Sequential substitutions in a helical minibinder modelled against a bacterial topoisomerase domain

The target was the topoisomerase IA-type catalytic domain-containing protein from Burkholderia ubonensis, modelled as the chain below. The binder was a 76-residue helical minibinder.

Target sequence: MCNSEPRLAHTLFSIQREAAVRFRYDPAATLADLHVLYERGLVSYPRTECGYLPDDQFKAAGKLVKALRGVVRVEGAQSFTVNHKFKGPAWNDARVYEHHGISPTPAGTLALVGLSDAQVNLYLLVCEAFLKLFEAPPS

Starting binder sequence: QEEDDESKREFLRQLERMMRVLGIRLNLLLDEDPEKAAELFKAIVPILKEKAEEYPEFREEIEAMEEAAKEIYKKQ

A model of the two together, with the target as the first chain:
């Protein structure tokens, strides 16, 4: 398998595609549900073409990685190793334009009541892509 | 009959996914705002007990989800 593409956070297009593949979600409905997640403070702004993330957010990511670890399942992860200190290619200020890649928010919130099944699934897709950014290469 | 079994398994998978989201946010709240973490935890437990009564064929699985949430709350 070719691994030449950098592993990035979701763009709007990539999460719409993944949601269509895994859940058969309509792209317009996916955007609407992502907007609900954004308004509730659960994910960053979803209308982005960029999967890169600002460098200063890497320094703050440790709490988020700790919270995701052991709760988020990554398919095919028999040798998967999460290393919160692994700074992969997604963390790059120079490649961030108007908006950065979609990521889960690091601050806690109680605004979880009434999430639909689709909103739950989309939140986990955002978290899965984010956690994969910390997958260390096999030694 | 096979469609009914698959629908019941899909319900359980989706409930587990919801519990993972709640667990992530519970982990984050425990560090930042323990009062709101307690509020979230208190909201989770009755929901799971109601689901275990509604779907007694999944009682063991749903009770395991409740125990997992309790472990998150006690560890953080």
């Amino acid at each position: 398998m070719c691994n030449s593409e950098p592993r990035l956070a979701h763009t709007l297009f990539s999460i719409q595609r993944e949601a269509a593949v895994r859940f058969r979600y309509d792209p317009a409905a996916t955007l609407a549900d992502l907007h609900v997640l954004y308004e509730r403070g659960l994910v960053s702004y979803p209308r982005t073409e960029c999967g890169y993330l600002p460098d200063d957010q890497f320094k703050a990511a440790g709490k988020l990685v700790k919270a995701l670890r052991g709760v988020v399942r990554v398919e095919g992860a028999q040798s998967f190793t999460v290393n919160h200190k692994f700074k992969g290619p997604a963390w790059n200020d120079a490649r961030v334009y108007e908006h950065h890649g979609i990521s889960p928010t690091p601050a806690g919130t109680l605004a979880l009541v009434g999430l639909s099944d689709a909103q739950v699934n989309l939140y986990l897709l955002v978290c899965e892509a984010f956690l994969k950014l910390f997958e260390a290469p096999p030694s | 009959q096979e469609e009914d079994d698959e629908s019941k398994r899909e319900f359980l998978r989706q409930l587990e996914r919801m519990m993972r989201v709640l667990g992530i946010r519970l982990n984050l709240l425990l560090d930042e705002d323990p009062e709101k973490a307690a509020e979230l935890f208190k909201a989770i437990v009755p929901i799971l007990k109601e689901k275990a009564e509604e779907y007694p064929e999944f009682r063991e699985e749903i009770e395991a989800m409740e125990e997992a949430a309790k472990e998150i709350y006690k560890k953080q």

All structures and outcomes reported here were computed, not measured, and statements about binding are model predictions rather than experimental findings.

The binder approached a site on the target made of helix surfaces and loops. One part was largely nonpolar, with L64, A67, L68, V71, V120, Y123 and L124 of the target exposed to the binder. Beside it ran a loop from T105 to L112, which offered both nonpolar side chains and backbone polar groups. Charged target residues, including K63, R73 and D117, lay around these surfaces. In the starting model, helix 1 of the binder made most of the contacts. V21, I24 and L28 of the binder faced the nonpolar part, R25 and E32 reached the loop, and Q14 sat near D117 and N121. L40 on helix 2 added contact with L110 and L112. Each design below was compared with the best design so far, called the reference, which at first was the starting binder.

The first design combined R20→L + L28→Q, both on helix 1. In the reference, R20 lay against V71 and R73 of the target, with its positive charge close to that of R73, while L28 was buried against L64, A67 and P106. Regarding the target, the R20→L + L28→Q variant was predicted to be a worse binder than the reference, which was kept. L20 turned to L112 and L124, Q28 retained only a faint contact with A67, and the binder's overall pose shifted. A likely contribution was the placement of a polar glutamine where a nonpolar side chain had been buried, but the two substitutions were not separated.

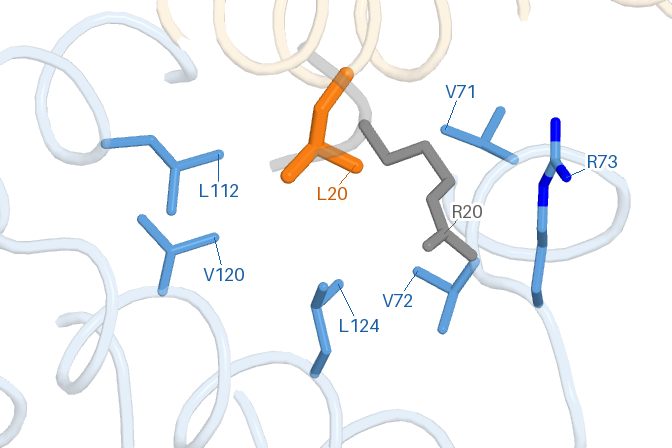
Close-up of R20→L with target residues V71, V72, R73, L112, V120 and L124; the old side chain is gray, the new one orange and the target blue. Each close-up shows one of several predicted models, with close polar atoms joined by dashes; the text follows the consensus of the predictions, so the two can differ.

The next design carried Q14→R + R25→F + N27→F. Q14 hydrogen-bonded to N121 and to the backbone of D117. R25 rested on L42 and L112 and hydrogen-bonded to T105, Y123 and the backbone of T105 and A107. N27 touched A67 and hydrogen-bonded to its backbone. For the Q14→R + R25→F + N27→F variant, the strength of binding was predicted to shrink by a large margin, and the reference stayed in place. The model did not place the variant reliably, so its new contacts could not be read. Loss of the polar links made by R25 may have mattered, but nothing here isolated one substitution from the others.

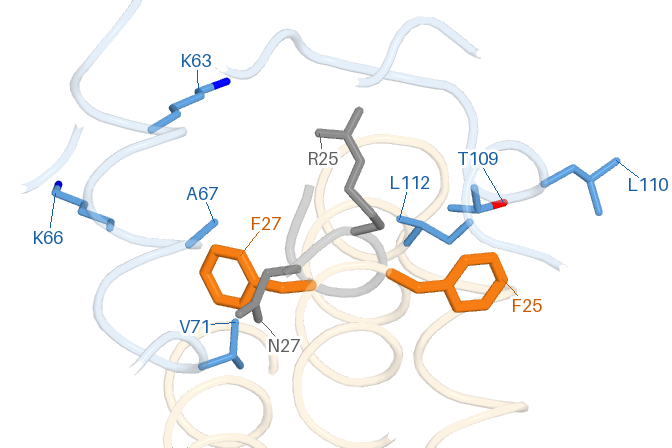
Close-up of R25→F and N27→F with target residues K63, K66, A67, V71, T109, L110 and L112.

The following design tested N27→F alone. N27 sat at the edge of the nonpolar surface, where it touched A67 and hydrogen-bonded to that residue's backbone. When N27→F was modelled, the complex with the target was predicted to be stabilized, by a plain margin, and N27→F was carried forward into the new reference. F27 covered both K66 and A67, and the backbone of L28 gained a hydrogen bond to K63, while the salt bridge between E16 and R73 was lost. The larger aromatic surface probably compensated for the lost polar contacts.

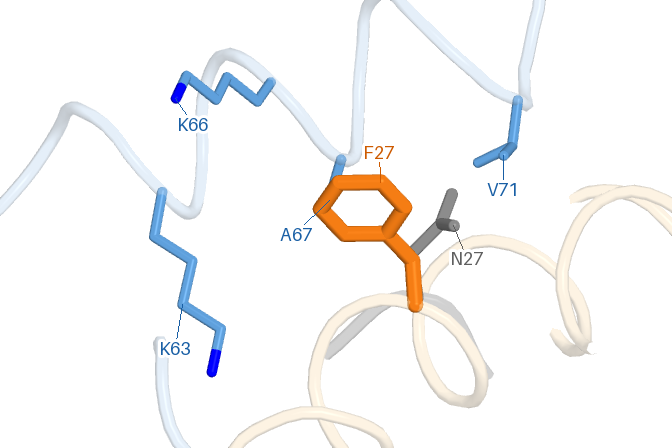
Close-up of N27→F with target residues K63, K66, A67 and V71.

R20→F was then placed in the reference containing F27. In that model R20 lay along R73 of the target. Owing to R20→F, the complex was predicted to weaken greatly, and the substitution was not kept. No dependable pose was obtained, so the contacts do not explain the loss. One possibility is that a rigid, nonpolar ring suited this charged edge less well than the long, polar arginine did, even though R20 sat near a like charge.

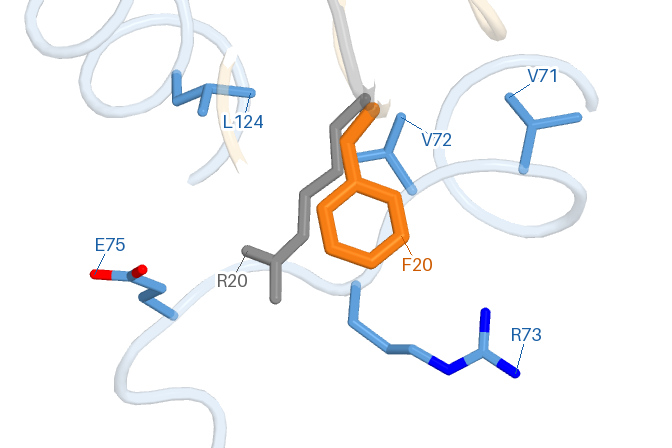
Close-up of R20→F, with the variant laid onto the earlier design's pose, near target residues V71, V72, R73, E75 and L124.

The next substitution was E32→Q, near the end of helix 1. E32 touched A107 and hydrogen-bonded to the backbone of G108. Regarding the target, the E32→Q variant was predicted to be about as good a binder as the reference, which was left unchanged. Q32 kept the A107 and G108 contacts and added a hydrogen bond to the backbone of P106, while the bond from the L28 backbone to K63 disappeared. Glutamine is close to glutamate in size and still polar, which probably accounts for the small effect.

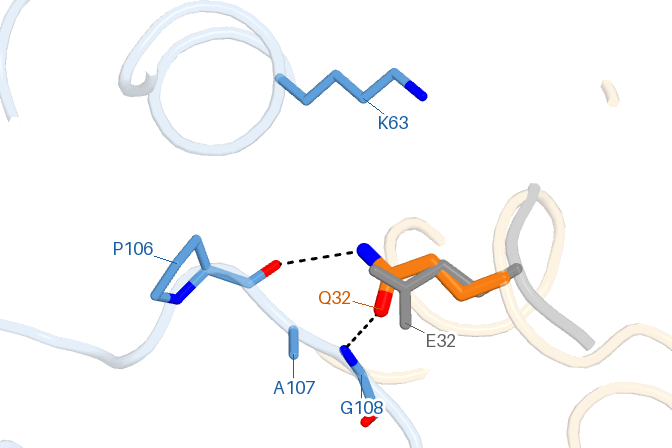
Close-up of E32→Q with target residues K63, P106, A107 and G108.

R25→F + E32→M replaced two polar residues that faced the loop. R25 still made its contacts with L42 and L112 and its hydrogen bonds to T105, Y123 and the loop backbone, and E32 still bonded to the backbone of G108. For the R25→F + E32→M variant, the strength of binding was predicted to shrink sharply, and neither substitution was retained. The variant had no reliably modelled pose. Both new side chains were nonpolar and could not replace the lost hydrogen bonds, a plausible reason for the result, although the two effects remained joined.

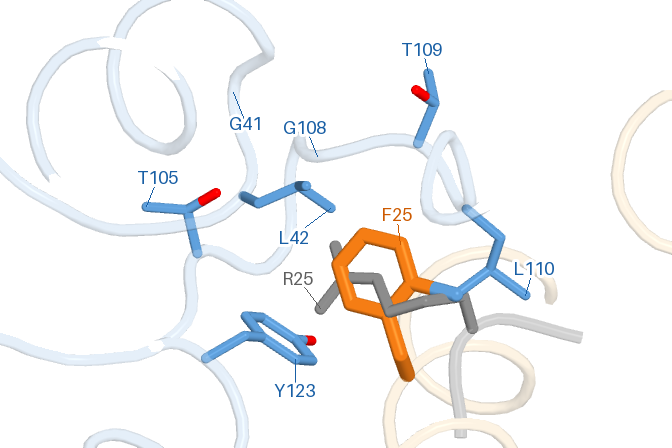
Close-up of R25→F with target residues G41, L42, T105, G108, T109, L110 and Y123.

The next design carried I24→D + E32→D. I24 was set against L68 and V71 in the nonpolar part of the site, and E32 touched A107 and the backbone of G108. When I24→D + E32→D was modelled, the complex with the target was predicted to be strongly destabilized, and the reference was kept. The new contacts could not be assigned with confidence. Aspartate at position 24 would bring a charge to a nonpolar surface, which is the likelier source of the loss, but the pair did not prove it.

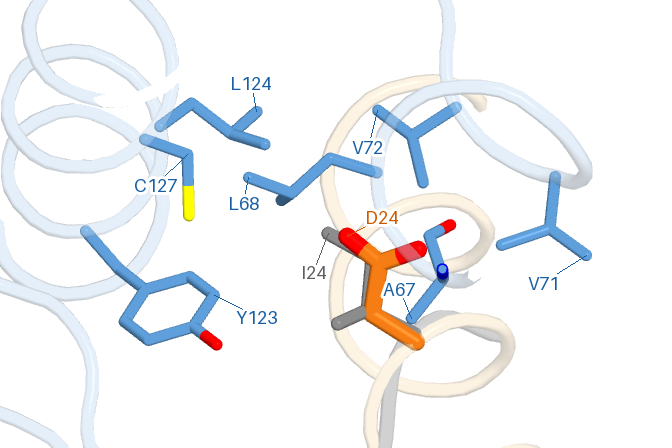
Close-up of I24→D, with the variant laid onto the earlier design's pose, near target residues A67, L68, V71, V72, Y123, L124 and C127.

V21→K changed a residue in the middle of helix 1, where valine contacted V120, Y123 and L124. Owing to V21→K, the complex was predicted to weaken by a large margin, and valine was retained. Again the variant lacked a dependable pose. A charged lysine was probably a poor match for this mostly nonpolar surface.

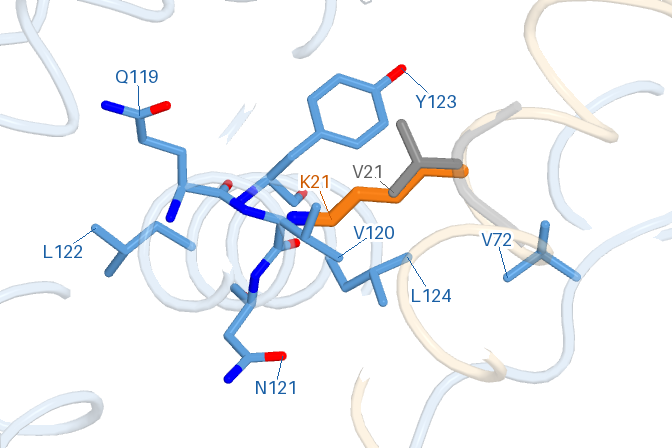
Close-up of V21→K, with the variant laid onto the earlier design's pose, near target residues V72, Q119, V120, N121, L122, Y123 and L124.

M18→Y changed a neighboring position on the same helix, where methionine touched V120. Regarding the target, the M18→Y variant was predicted to be about as good a binder as the reference, which did not change. Y18 preserved the contact with V120 and gained no other listed partner, consistent with one mainly nonpolar contact replacing another.

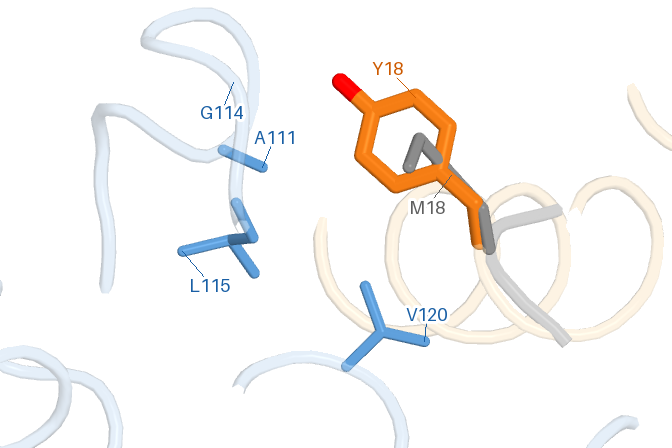
Close-up of M18→Y with target residues A111, G114, L115 and V120.

M18→R + R25→E introduced a positive charge at one position and reversed the charge at the other. M18 touched V120, while R25 contacted L42 and L112 and hydrogen-bonded to T105, Y123 and the backbone of T105 and A107. For the M18→R + R25→E variant, the strength of binding was predicted to grow by a plain margin, and both substitutions were carried forward with F27. R18 formed a salt bridge with D117 and a hydrogen bond to the backbone of L115. E25 lay against T109, L110 and L112 and hydrogen-bonded to the backbone of L110, A111 and L112. Some contacts made by Q14 and L28 were lost. The opposite charges of R18 and D117 offer a reasonable explanation, but the share owed to each substitution was unknown.

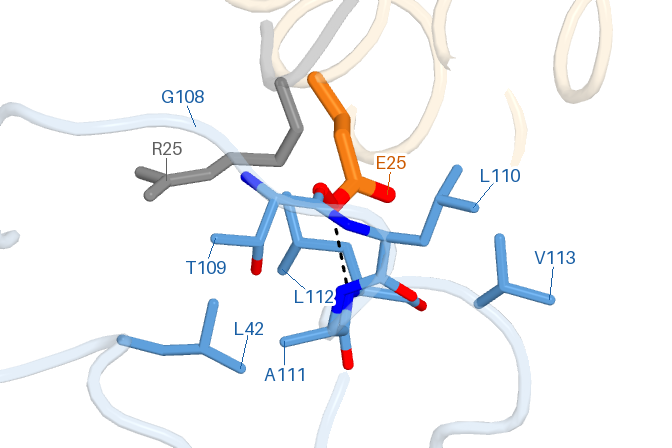
Close-up of R25→E with target residues L42, G108, T109, L110, A111, L112 and V113.

Q14→R was next tested by itself. In the current reference, Q14 lay against D117 and hydrogen-bonded to N121. When Q14→R was modelled, the complex with the target was predicted to be strongly destabilized, so Q14 was kept. R14 stayed beside D117 and formed a salt bridge with it, but lost the hydrogen bond to N121. That loss may have contributed, yet the contacts alone do not account for so large a drop.

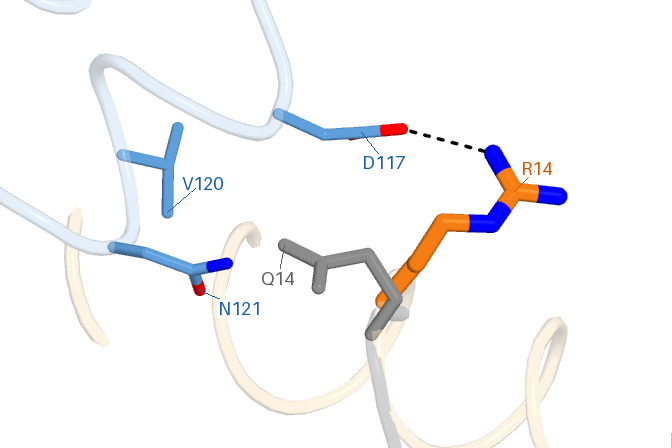
Close-up of Q14→R with target residues D117, V120 and N121.

L22→I altered the shape of a nonpolar side chain that touched V113. Owing to L22→I, the complex was predicted to stay about as strong as before, and the reference was unchanged. I22 had no lasting contact with the target. The lost V113 contact therefore probably contributed little.

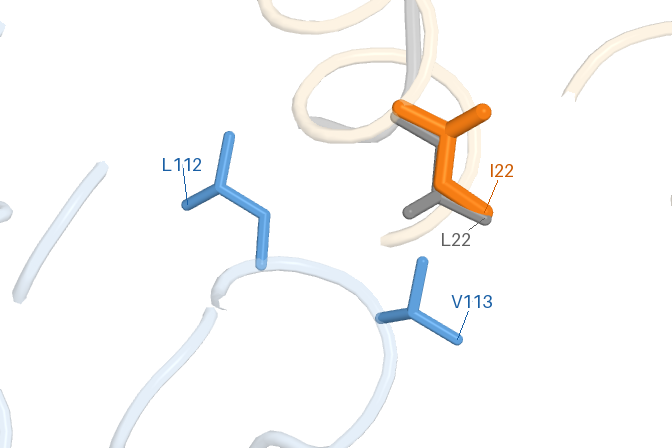
Close-up of L22→I with target residues L112 and V113.

The next design joined Q1→S + Q14→R + L40→I. Q1 had no lasting target contact, Q14 touched D117 and bonded to N121, and L40 on helix 2 touched L110. Regarding the target, the Q1→S + Q14→R + L40→I variant was predicted to be a far worse binder than the reference, and none of the three was kept. S1 remained free of the target, R14 formed the salt bridge with D117 without the N121 bond, and I40 lost its hold on L110. V21 also lost V120, and E25 lost a backbone bond at L112. Q14→R alone had already given a large predicted loss, so it may explain much of this one; the part played by L40→I was unresolved.

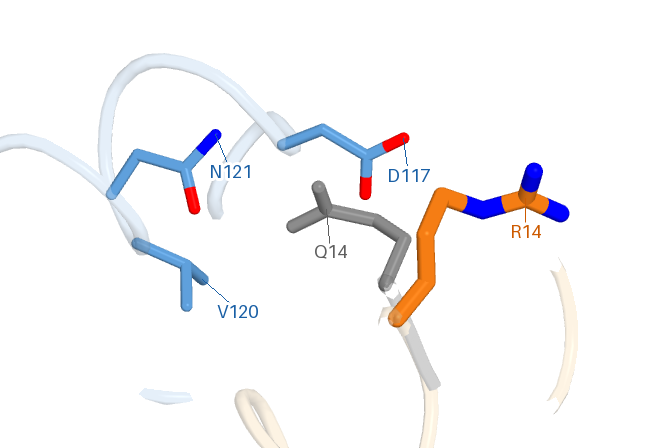
Close-up of Q14→R, from the design that also carried Q1→S and L40→I, with target residues D117, V120 and N121.

E25→L tested a nonpolar side chain against the loop. E25 contacted T109, L110 and L112 and hydrogen-bonded to the backbone of L110, A111 and L112. For the E25→L variant, the strength of binding was predicted to shrink greatly, and E25 was retained. L25 met L42 and L112, and I24 and L28 gained contacts elsewhere. Leucine's side chain cannot form hydrogen bonds, so the loss of those links to the loop was the probable reason.

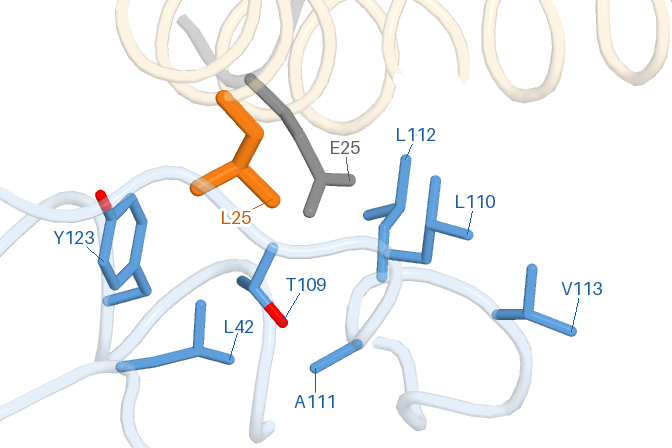
Close-up of E25→L with target residues L42, T109, L110, A111, L112, V113 and Y123.

E16→D + E25→Q + E32→D altered three acidic residues on helix 1. E16 formed a salt bridge with R73, E25 held the loop backbone as described above, and E32 formed a salt bridge with K63. When E16→D + E25→Q + E32→D was modelled, the complex with the target was predicted to be stabilized by a plain margin, and all three substitutions entered the reference. D16 kept little contact with R73. Q25 touched L42 and L112 and hydrogen-bonded to Y123 and the backbone of T109. D32 held K63 and added a hydrogen bond to the backbone of G108. R20 also gained a bond to the backbone of V71, and L28 regained P106 and A107. Retained polarity at positions 25 and 32 fits the result, but no single substitution could be credited.

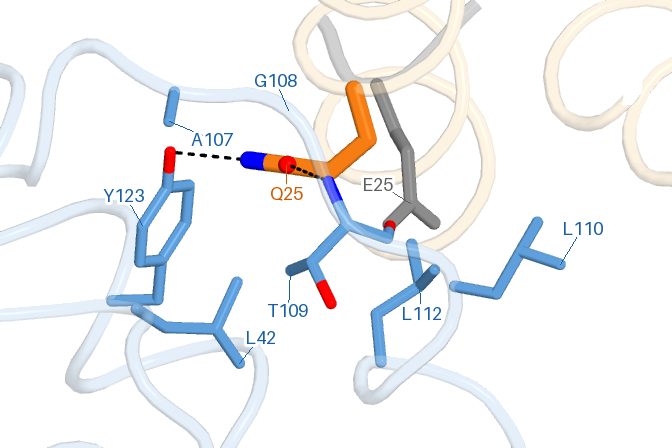
Close-up of E25→Q with target residues L42, A107, G108, T109, L110, L112 and Y123.

R20→M + L29→F changed two more helix 1 positions. R20 lay against V71 and R73 and hydrogen-bonded to the backbone of V71, while L29 touched G108, T109 and L110. Owing to R20→M + L29→F, the complex was predicted to weaken by a plain margin, and the reference was kept. M20 contacted V71, V72, R73 and L124, but could not replace arginine's hydrogen bond. F29 kept only G108, and D32 lost its bond to the G108 backbone. The lost polar contacts may have outweighed the added nonpolar ones, though the two substitutions were not separated.

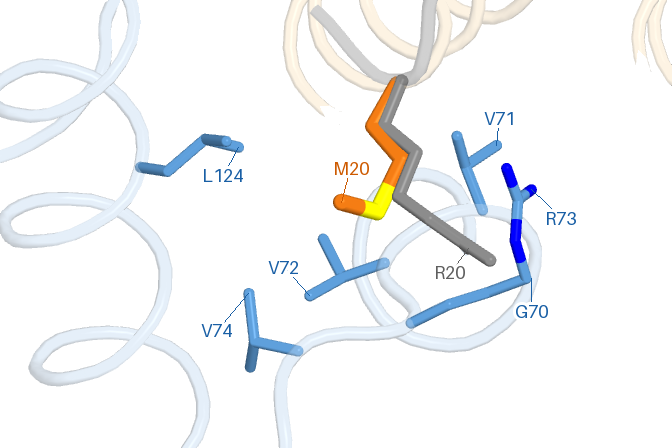
Close-up of R20→M with target residues G70, V71, V72, R73, V74 and L124.

The best design overall was therefore the one that combined E16→D, M18→R, R25→Q, N27→F and E32→D relative to the starting binder. It was predicted to bind far better than that binder, with a confidently modelled interface.

Final binder sequence: QEEDDESKREFLRQLDRRMRVLGIQLFLLLDDDPEKAAELFKAIVPILKEKAEEYPEFREEIEAMEEAAKEIYKKQ

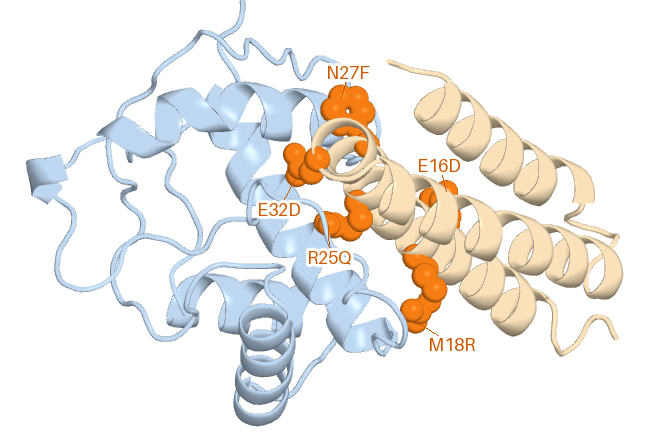
The whole final complex, with the target pale blue, the binder pale orange and the side chains that differ from the start shown as orange spheres.

Taken together, the predictions favored a binder helix with a nonpolar center and selective polar contacts around it. V21, I24 and L28 supplied the center, against L64, L68, V71, Y123 and L124 of the target. Lysine at 21 was strongly disfavored on its own; aspartate at 24 and glutamine at 28 appeared only in weaker combinations. Phenylalanine at 27 was favored by itself, over A67 and K66. L22 tolerated isoleucine, while L29 and L40 were best left as leucine on the limited, combined evidence available.

Position 25 called for a side chain that could hydrogen-bond to the loop. Glutamate and then glutamine appeared in improved combinations, whereas leucine alone, and phenylalanine in combinations, gave large predicted losses. Position 32 also favored polarity: glutamine matched glutamate, aspartate was part of the final design, and methionine appeared only in a much weaker pair. Q14 was best kept beside N121, since arginine there was strongly disfavored despite its salt bridge with D117. Arginine at 18 was a better-supported partner for D117, although its benefit was never isolated. R20 was best retained near V71 and R73, as phenylalanine alone was strongly disfavored and leucine and methionine occurred in weaker pairs. The value of aspartate over glutamate at 16 remained open. For this target, the predictions advised against placing charge in the nonpolar center, or giving up hydrogen bonds to the loop for nonpolar contact alone.